Engineer: What is the target, a putative thioesterase domain-containing protein, offering this minibinder, and how does the starting design sit on it?

Target sequence: MGAIIRHAGPDRLILDAPLAPNLNHHGTLFGGSGAALAILAAWSLVHVRLADEGLVADLVIQRHAMEYEKPVAKAVTVEAMLLQEGAWPGFLRMLERKGRARIAVLAVLLEEGEVRGRLSGEFVAMKKSEK

Starting design: DIETLQKMLKAMEKAFDEAMKKKGKVVSVKFKVDGKTYELKLEYDDDDDDDFGNFKLWLRELDDDDN

Backbone model:
């Protein structure tokens, strides 16, 4: 897939990926690769945020909704963020109190700044015992 | 740290590519980044109602890899 991190911060995780290794038979981005890149970006965001809190957790996503508005015919940029920024404090409290919590994420596929697709999903985090 | 994260993404991409080829099969990969061992399980299901299918992902950091 060839994903390269452009930016990694608490507000956004931004990936760039080339088109060539991700082509379908029509010369556009394969939809599976688009979903994979979106999930990788969203995972990275949650991972970075948890690391900034000093927390280690297993991460699971079992369902997502992916929607393409238009084909991607060039290199793609993927921007991931929390679906609701204000959900983070409650997520942390639940993770610390119950050892398991859910956090909703959004990832947007961009071609030259134009939105081409969107993924929404929910990660389940499971806190590991620190020994 | 961006370098650690980039290494993780590179390791995980291989499993995504394999899962997309082996539709409906669980792909399991272990990899090590900066002294920590991870287990990634992936399944790609390309349901006939969607053009892009669905991923199920489980990523765990393993506590101890010496058995």
């Amino acid at each position: 897939m060839g994903a390269i991190i452009r930016h990694a911060g608490p507000d956004r995780l931004i990936l760039d990926a080339p088109l060539a290794p991700n082509l379908n038979h029509h010369g556009t981005l394969f939809g599976g690769s688009g979903a994979a890149l979106a999930i990788l970006a969203a995972w990275s965001l949650v991972h970075v945020r948890l690391a900034d809190e000093g927390l280690v957790a297993d991460l699971v996503i079992q369902r997502h909704a992916m929607e393409y508005e238009k084909p991607v015919a060039k290199a793609v940029t993927v921007e991931a963020m929390l679906l609701q920024e204000g959900a983070w404090p409650g997520f942390l409290r639940m993770l610390e109190r119950k050892g398991r919590a859910r956090i909703a994420v959004l990832a947007v596929l961009l071609e030259e700044g134009e939105v081409r697709g969107r993924l929404s999903g929910e990660f389940v985090a499971m806190k590991k015992s620190e020994k | 740290d961006i370098e650690t994260l980039q290494k993780m993404l590179k390791a995980m991409e291989k499993a995504f590519d394999e899962a997309m080829k082996k539709k409906g099969k669980v792909v399991s990969v272990k990899f090590k980044v900066d002294g920590k061992t991870y287990e990634l399980k992936l399944e790609y299901d390309d349901d006939d109602d969607d053009d892009f299918g669905n991923f199920k992902l489980w990523l765990r950091e393993l506590d101890d890899d010496d058995n």

Analyst: Every structure and binding effect here is computed, not measured. The binder's first helix lays L5, M8, L9, M12 and F16 across a hydrophobic surface that includes target I5, I39, L40 and W43. Its third strand pairs with the backbone of target L59 and I61, while binder F55 rests against target A35, A36 and I39. This design is our first template, the best so far, on which mutations are made.

Engineer: Is L5Y with L9K and W58F harmful or helpful?

Analyst: Very harmful, the predictions suggest. Binder L5 and L9 originally touch target I5 and W43, and binder W58 meets target V60. The variant cannot be placed reliably, so a penalty for burying lysine is only an inference.

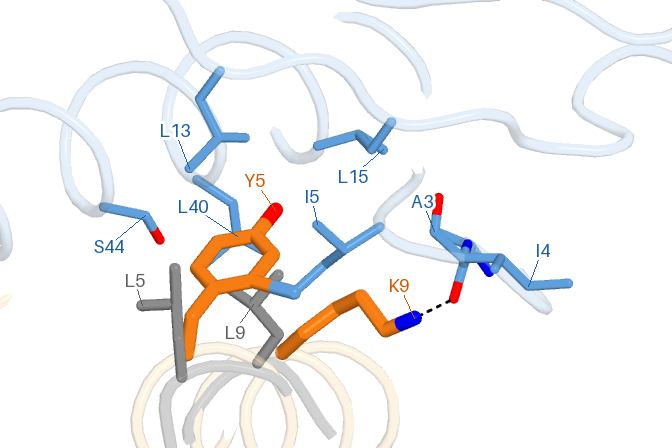
L5Y and L9K near target I5, L15 and L40, with old side chains gray, new ones orange and target residues blue. These views use one predicted model apiece and draw its polar contacts as dashes; only those that persist from model to model count as bonds in the text.

Engineer: Is the E13S, K56E, R60N, E61W variant a poorer binder than the template?

Analyst: Yes, far poorer in prediction. In the template, binder E13 hydrogen-bonds to the backbone of target G2 and A3, and the other three reach target Q62, D58 and K128. No dependable pose shows what replaces those contacts.

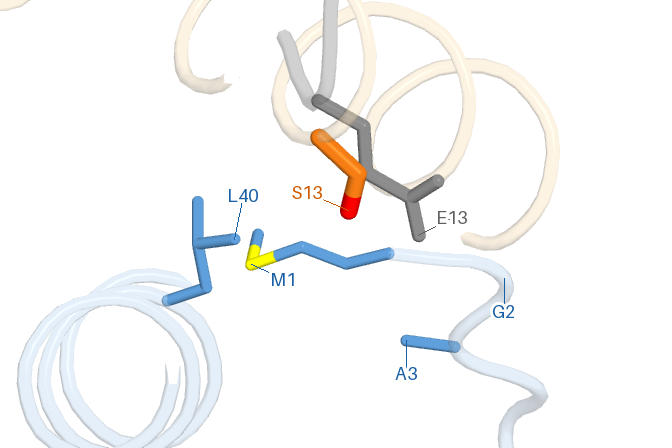
E13S beside target M1, G2 and A3.

Engineer: Tell me plainly whether F16M, F52Y, F55V and D63K help or harm binding.

Analyst: They harm predicted binding greatly. Binder V55 keeps the backbone hydrogen bond to target H64 but loses the packing against target A35, A36 and I39. Binder M16 also gives up target I39, Y52 retains only target Y68, and K63 breaks the salt bridge to target K128.

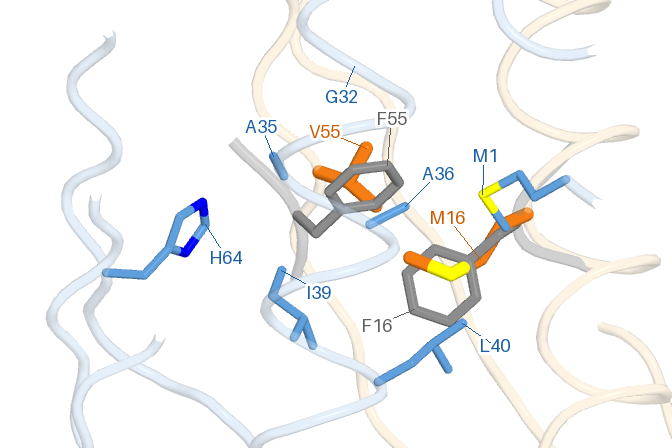
F55V and F16M near target A35, A36, I39 and L40.

Engineer: What are L5I, L9M, F55M and R60V likely to do to binding?

Analyst: Likely diminish it sharply. The modelled pose shifts, binder positions 5 and 9 both leave target W43, and M55 meets only target G32. Staying hydrophobic at those positions seems insufficient without the matching shape.

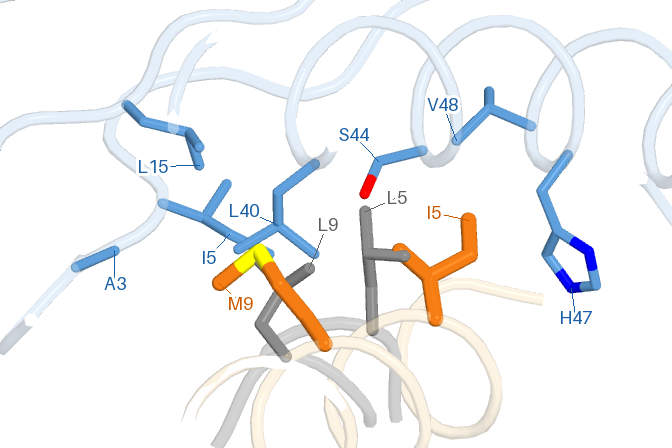
L9M and L5I among target I5, L15, L40 and V48.

Engineer: Is combining E13G, F55W, K56E and L57M harmful or helpful?

Analyst: Very harmful, by prediction. Binder G13 loses the hydrogen bonds to target G2 and A3, W55 loses target A36, and E56 leaves target Q62. Binder M57 gains target I39, but its own effect is hidden among the others.

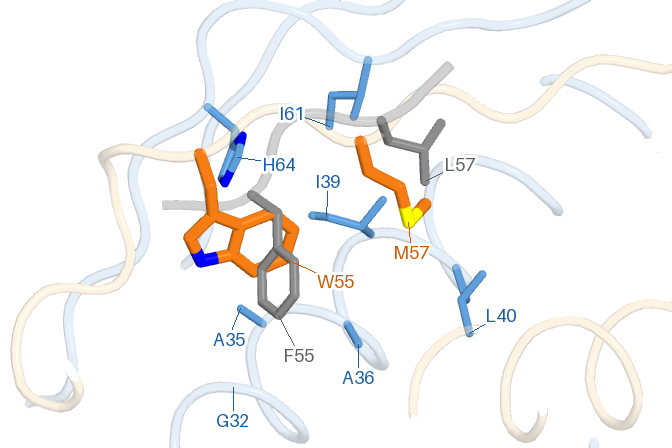
F55W and L57M near target A36, I39 and I61, with the old binder overlaid on the new pose.

Engineer: Is the D1N, D51P, F52A, N54F variant a poorer binder than the template?

Analyst: No, it is predicted to bind better, and it becomes the template. The contacts don't explain why. Binder A52 keeps target M66 but drops target G31 and Y68, P51 and F54 only graze the target, and N1 makes no lasting contact. Proline may stiffen the loop, though nothing isolates it.

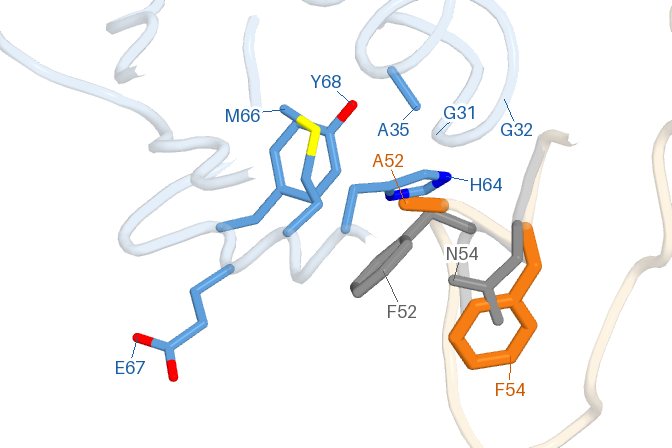
F52A and N54F near target H64, M66 and Y68.

Engineer: Tell me plainly whether D17L, A52T, E61D and D63Y help or harm.

Analyst: They harm modelled binding badly. Binder L17 gains packing against target M1, T52 adds target Y68, and D61 keeps its hydrogen bond to target K128. However, binder Y63 forfeits the salt bridge to that lysine, which may outweigh the gains.

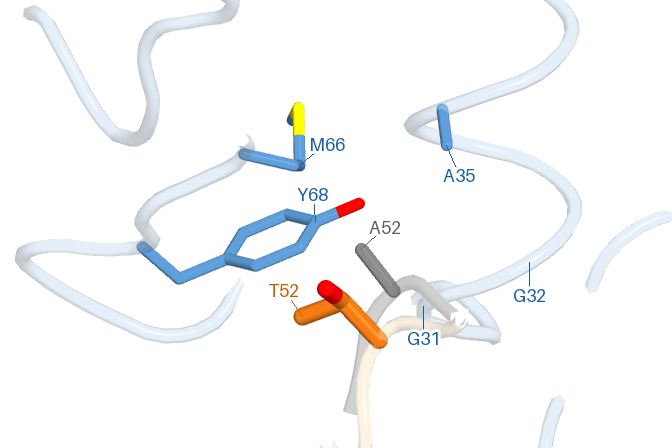
A52T beside target M66 and Y68.

Engineer: What are Q6R, M20R, Y44T and F55E likely to do?

Analyst: Likely weaken binding a great deal. The predicted pose moves, with binder R6 and T44 losing steady contact, although R20 hydrogen-bonds to target S33. Binder E55 abandons target A35, A36 and I39, a nonpolar patch that presumably suits a carboxylate poorly.

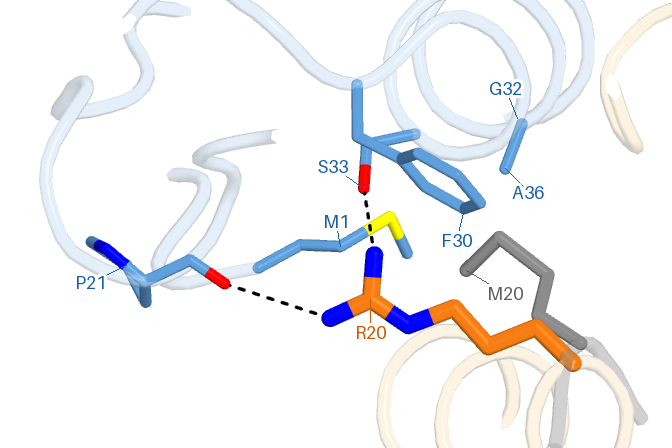
M20R near target F30, G32 and S33.

Engineer: Are M8A, E13D, F16W and D65Y harmful or helpful?

Analyst: Strongly harmful, as computed. Binder W16 trades target I39 and L40 for target F30, G32 and S33, perhaps because the larger ring cannot fit the old site. The shorter binder A8 and D13 lose target H47 and A3 respectively, while Y65 stays unengaged.

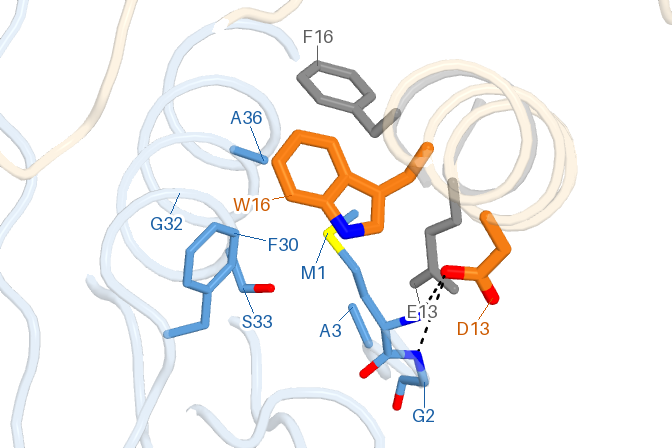
F16W and E13D near target M1, G2, F30 and A36.

Engineer: Is the E13Q, L57M, W58A variant a poorer binder than the template?

Analyst: No, a better one in prediction, so all three mutations carry forward. Binder Q13 keeps the hydrogen bonds to target G2 and A3 without a charge. Binder M57 preserves strand pairing and now reaches target W43, while A58 gives up most contact with target V60. The methionine's reach may help, but L57M also appears in an earlier losing variant and cannot take sole credit.

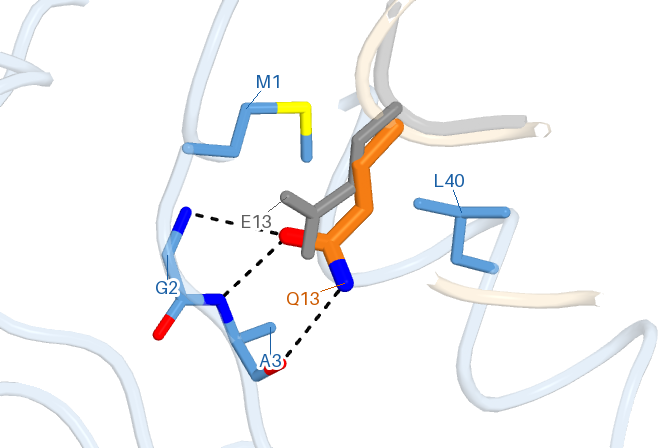
E13Q beside target M1, G2 and A3.

Engineer: Tell me plainly whether L5I, A52D, F55L and L59Y help or harm.

Analyst: They harm expected binding severely. Binder I5 loses target W43 and S44, L55 loses target A35, and D52 only brushes target M66. Binder Y59 retains both strand pairing and target W43, so the damage may lie with the other mutations.

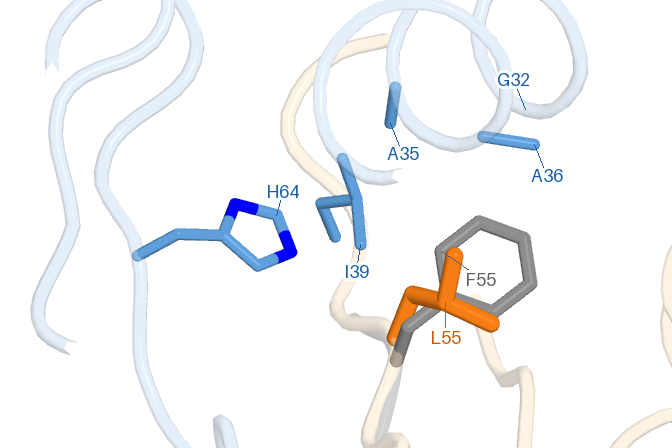
F55L near target A35, A36 and I39.

Engineer: What are K10D, K56S and N67Q likely to do to binding?

Analyst: Likely diminish it, according to the predictions. Binder S56 exchanges packing against target Q62 for a hydrogen bond to the backbone of target I61, while D10 and Q67 have little or no contact. Elsewhere, binder L5 leaves target W43, and D17 and M20 leave target M1, losses that new polar contacts apparently don't repay.

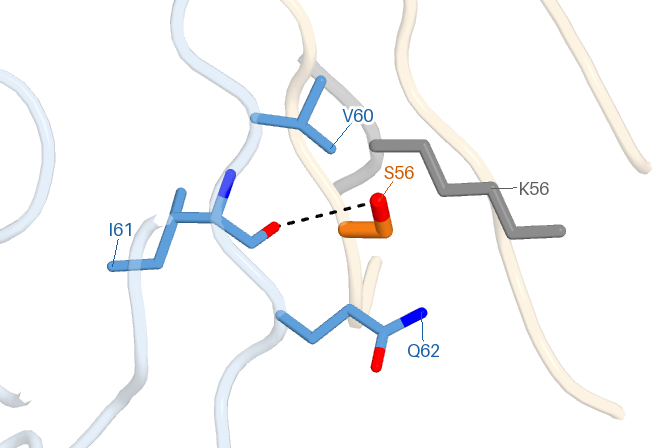
K56S beside target V60, I61 and Q62.

Engineer: Is L9V with A52Q, K56M and L62K harmful or helpful?

Analyst: Harmful, the modelling suggests. Binder L9 spans target I5, L40 and W43, whereas valine reaches only the first, probably being too short. Binder Q52 also loosens from target M66, M56 keeps target Q62, and K62 loses a marginal contact with target K128.

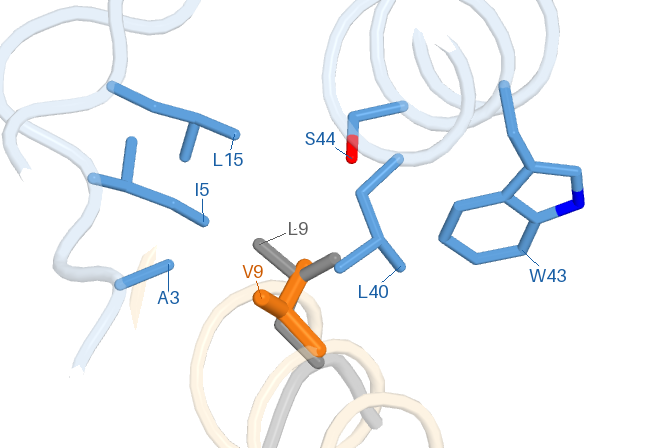
L9V among target I5, L40 and W43.

Engineer: Is the Q13E, F55Y, M57I variant a poorer binder than the template?

Analyst: Yes, much poorer as modelled. Binder E13 keeps its hydrogen bonds, and Y55 keeps its packing and adds a hydrogen bond to the backbone of target G32, so neither shows an obvious cost. Binder I57 switches from target W43 to target I39, which binder F16 loses. That rearrangement may matter.

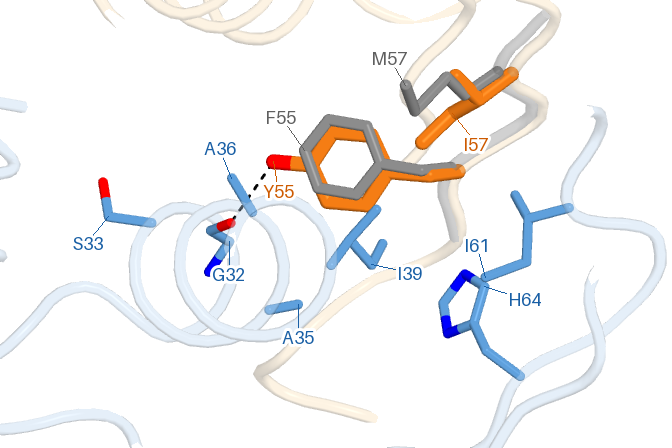
F55Y and M57I near target G32, I39 and I61.

Engineer: Tell me plainly whether V26S, P51G, M57I and A58I help or harm.

Analyst: They harm predicted binding heavily. Again binder I57 leaves target W43 and F16 loses target I39, although I58 gains packing against target V60. Binder S26 has no stable contact, and G51 may make the loop floppier.

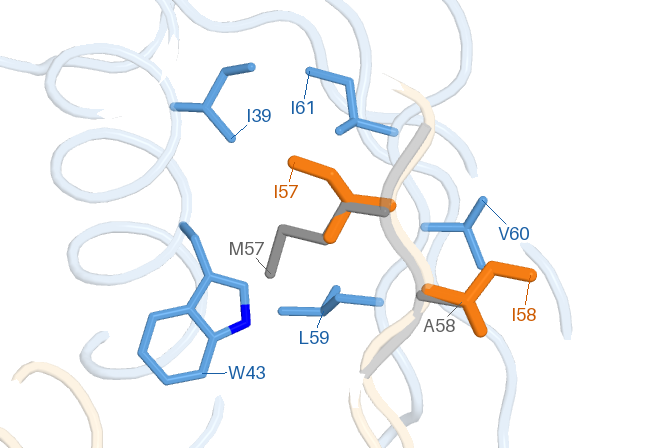
M57I and A58I near target I39, W43 and V60.

Engineer: What are M12E, G53L, K56H and N67Q likely to do?

Analyst: Likely reduce binding steeply. In the model, binder E12 still lies against target L40 and W43, putting a charge where methionine offers a nonpolar surface, which is probably costly. Binder L5 and L9 also lose target W43. Binder L53 gains target Y68, H56 only skims target Q62, and Q67 remains free.

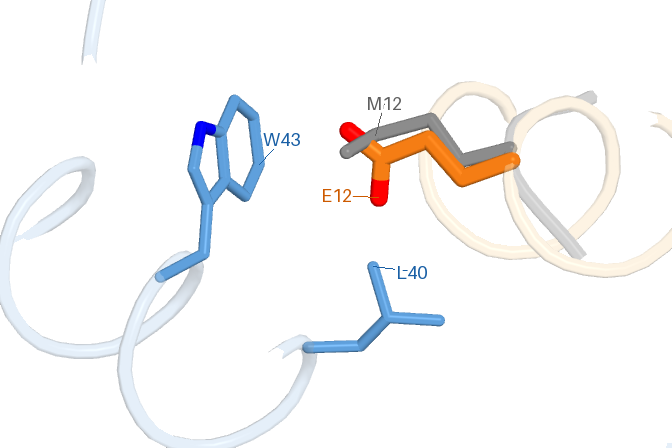
M12E against target L40 and W43.

Engineer: Are Q13L, F16M, F55Q and K56E harmful or helpful?

Analyst: Very harmful, by computation. Binder L13 loses the hydrogen bonds to target G2 and A3, M16 retains only target A36, and Q55 leaves the nonpolar patch. New hydrogen bonds from binder Q55 and E56 to target R63 and Q62 seem a poor exchange.

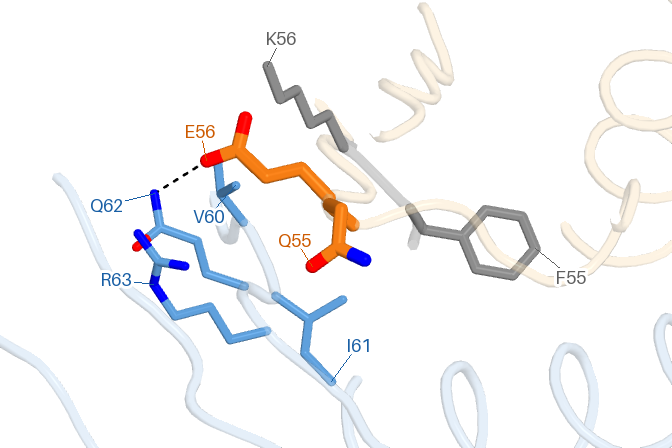
F55Q and K56E near target Q62 and R63, with the old binder overlaid on the new pose.

Engineer: Is the Q6D, P51G, M57I variant a poorer binder than the template?

Analyst: Yes, it is predicted to be far poorer. Binder D6 scarcely reaches target I5, G51 loses its faint contacts, and I57 again swaps target W43 for target I39. Branched isoleucine may lack methionine's reach, although it is never tested alone.

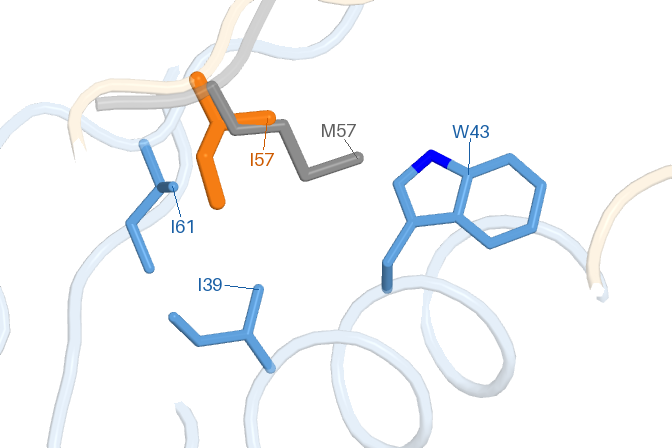
M57I among target I39, W43 and I61.

Engineer: Which design comes out best overall?

Analyst: The one carrying D1N, E13Q, D51P, F52A, N54F, L57M and W58A. It is predicted to bind far better than the start, with a confidently modelled interface.

Its sequence: NIETLQKMLKAMQKAFDEAMKKKGKVVSVKFKVDGKTYELKLEYDDDDDDPAGFFKMALRELDDDDN

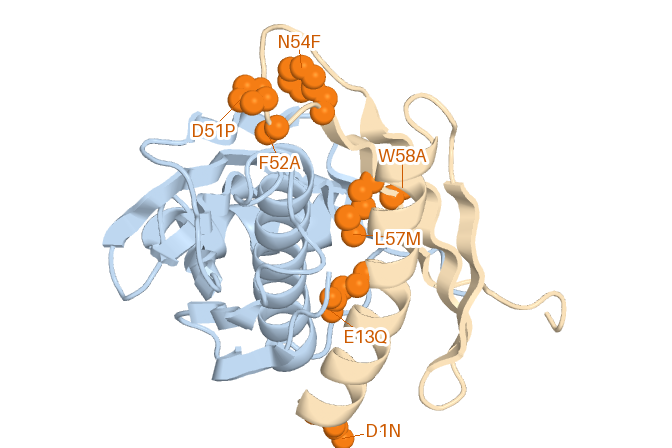
The final complex, with the target pale blue, the binder pale orange and side chains that differ from the start as orange spheres.

Engineer: So what does this target want from a binder?

Analyst: The predictions favor closely fitted hydrophobic side chains around target A36, I39, L40 and W43, though grouped mutations make each preference an inference. On the binder's helix, that means leucine at 5 and 9, methionine at 8 and 12, and phenylalanine at 16, with M20 covering target F30 nearby. On its strand, it means phenylalanine at 55, methionine at 57 and leucine at 59, with backbone pairing intact.

Around that core, they favor binder Q13 hydrogen-bonding to the target's N-terminal backbone, K56 against target Q62, and an acidic residue at 63 facing target K128. The preferred binder loop has P51 and A52, and large aromatics at 52 and 58 appear dispensable.

They disfavor charges in the hydrophobic core, a shorter side chain at binder position 9, and isoleucine at 5 or 57. Every variant that replaces binder F16 or F55 is predicted to fare far worse, even when the replacement is another aromatic.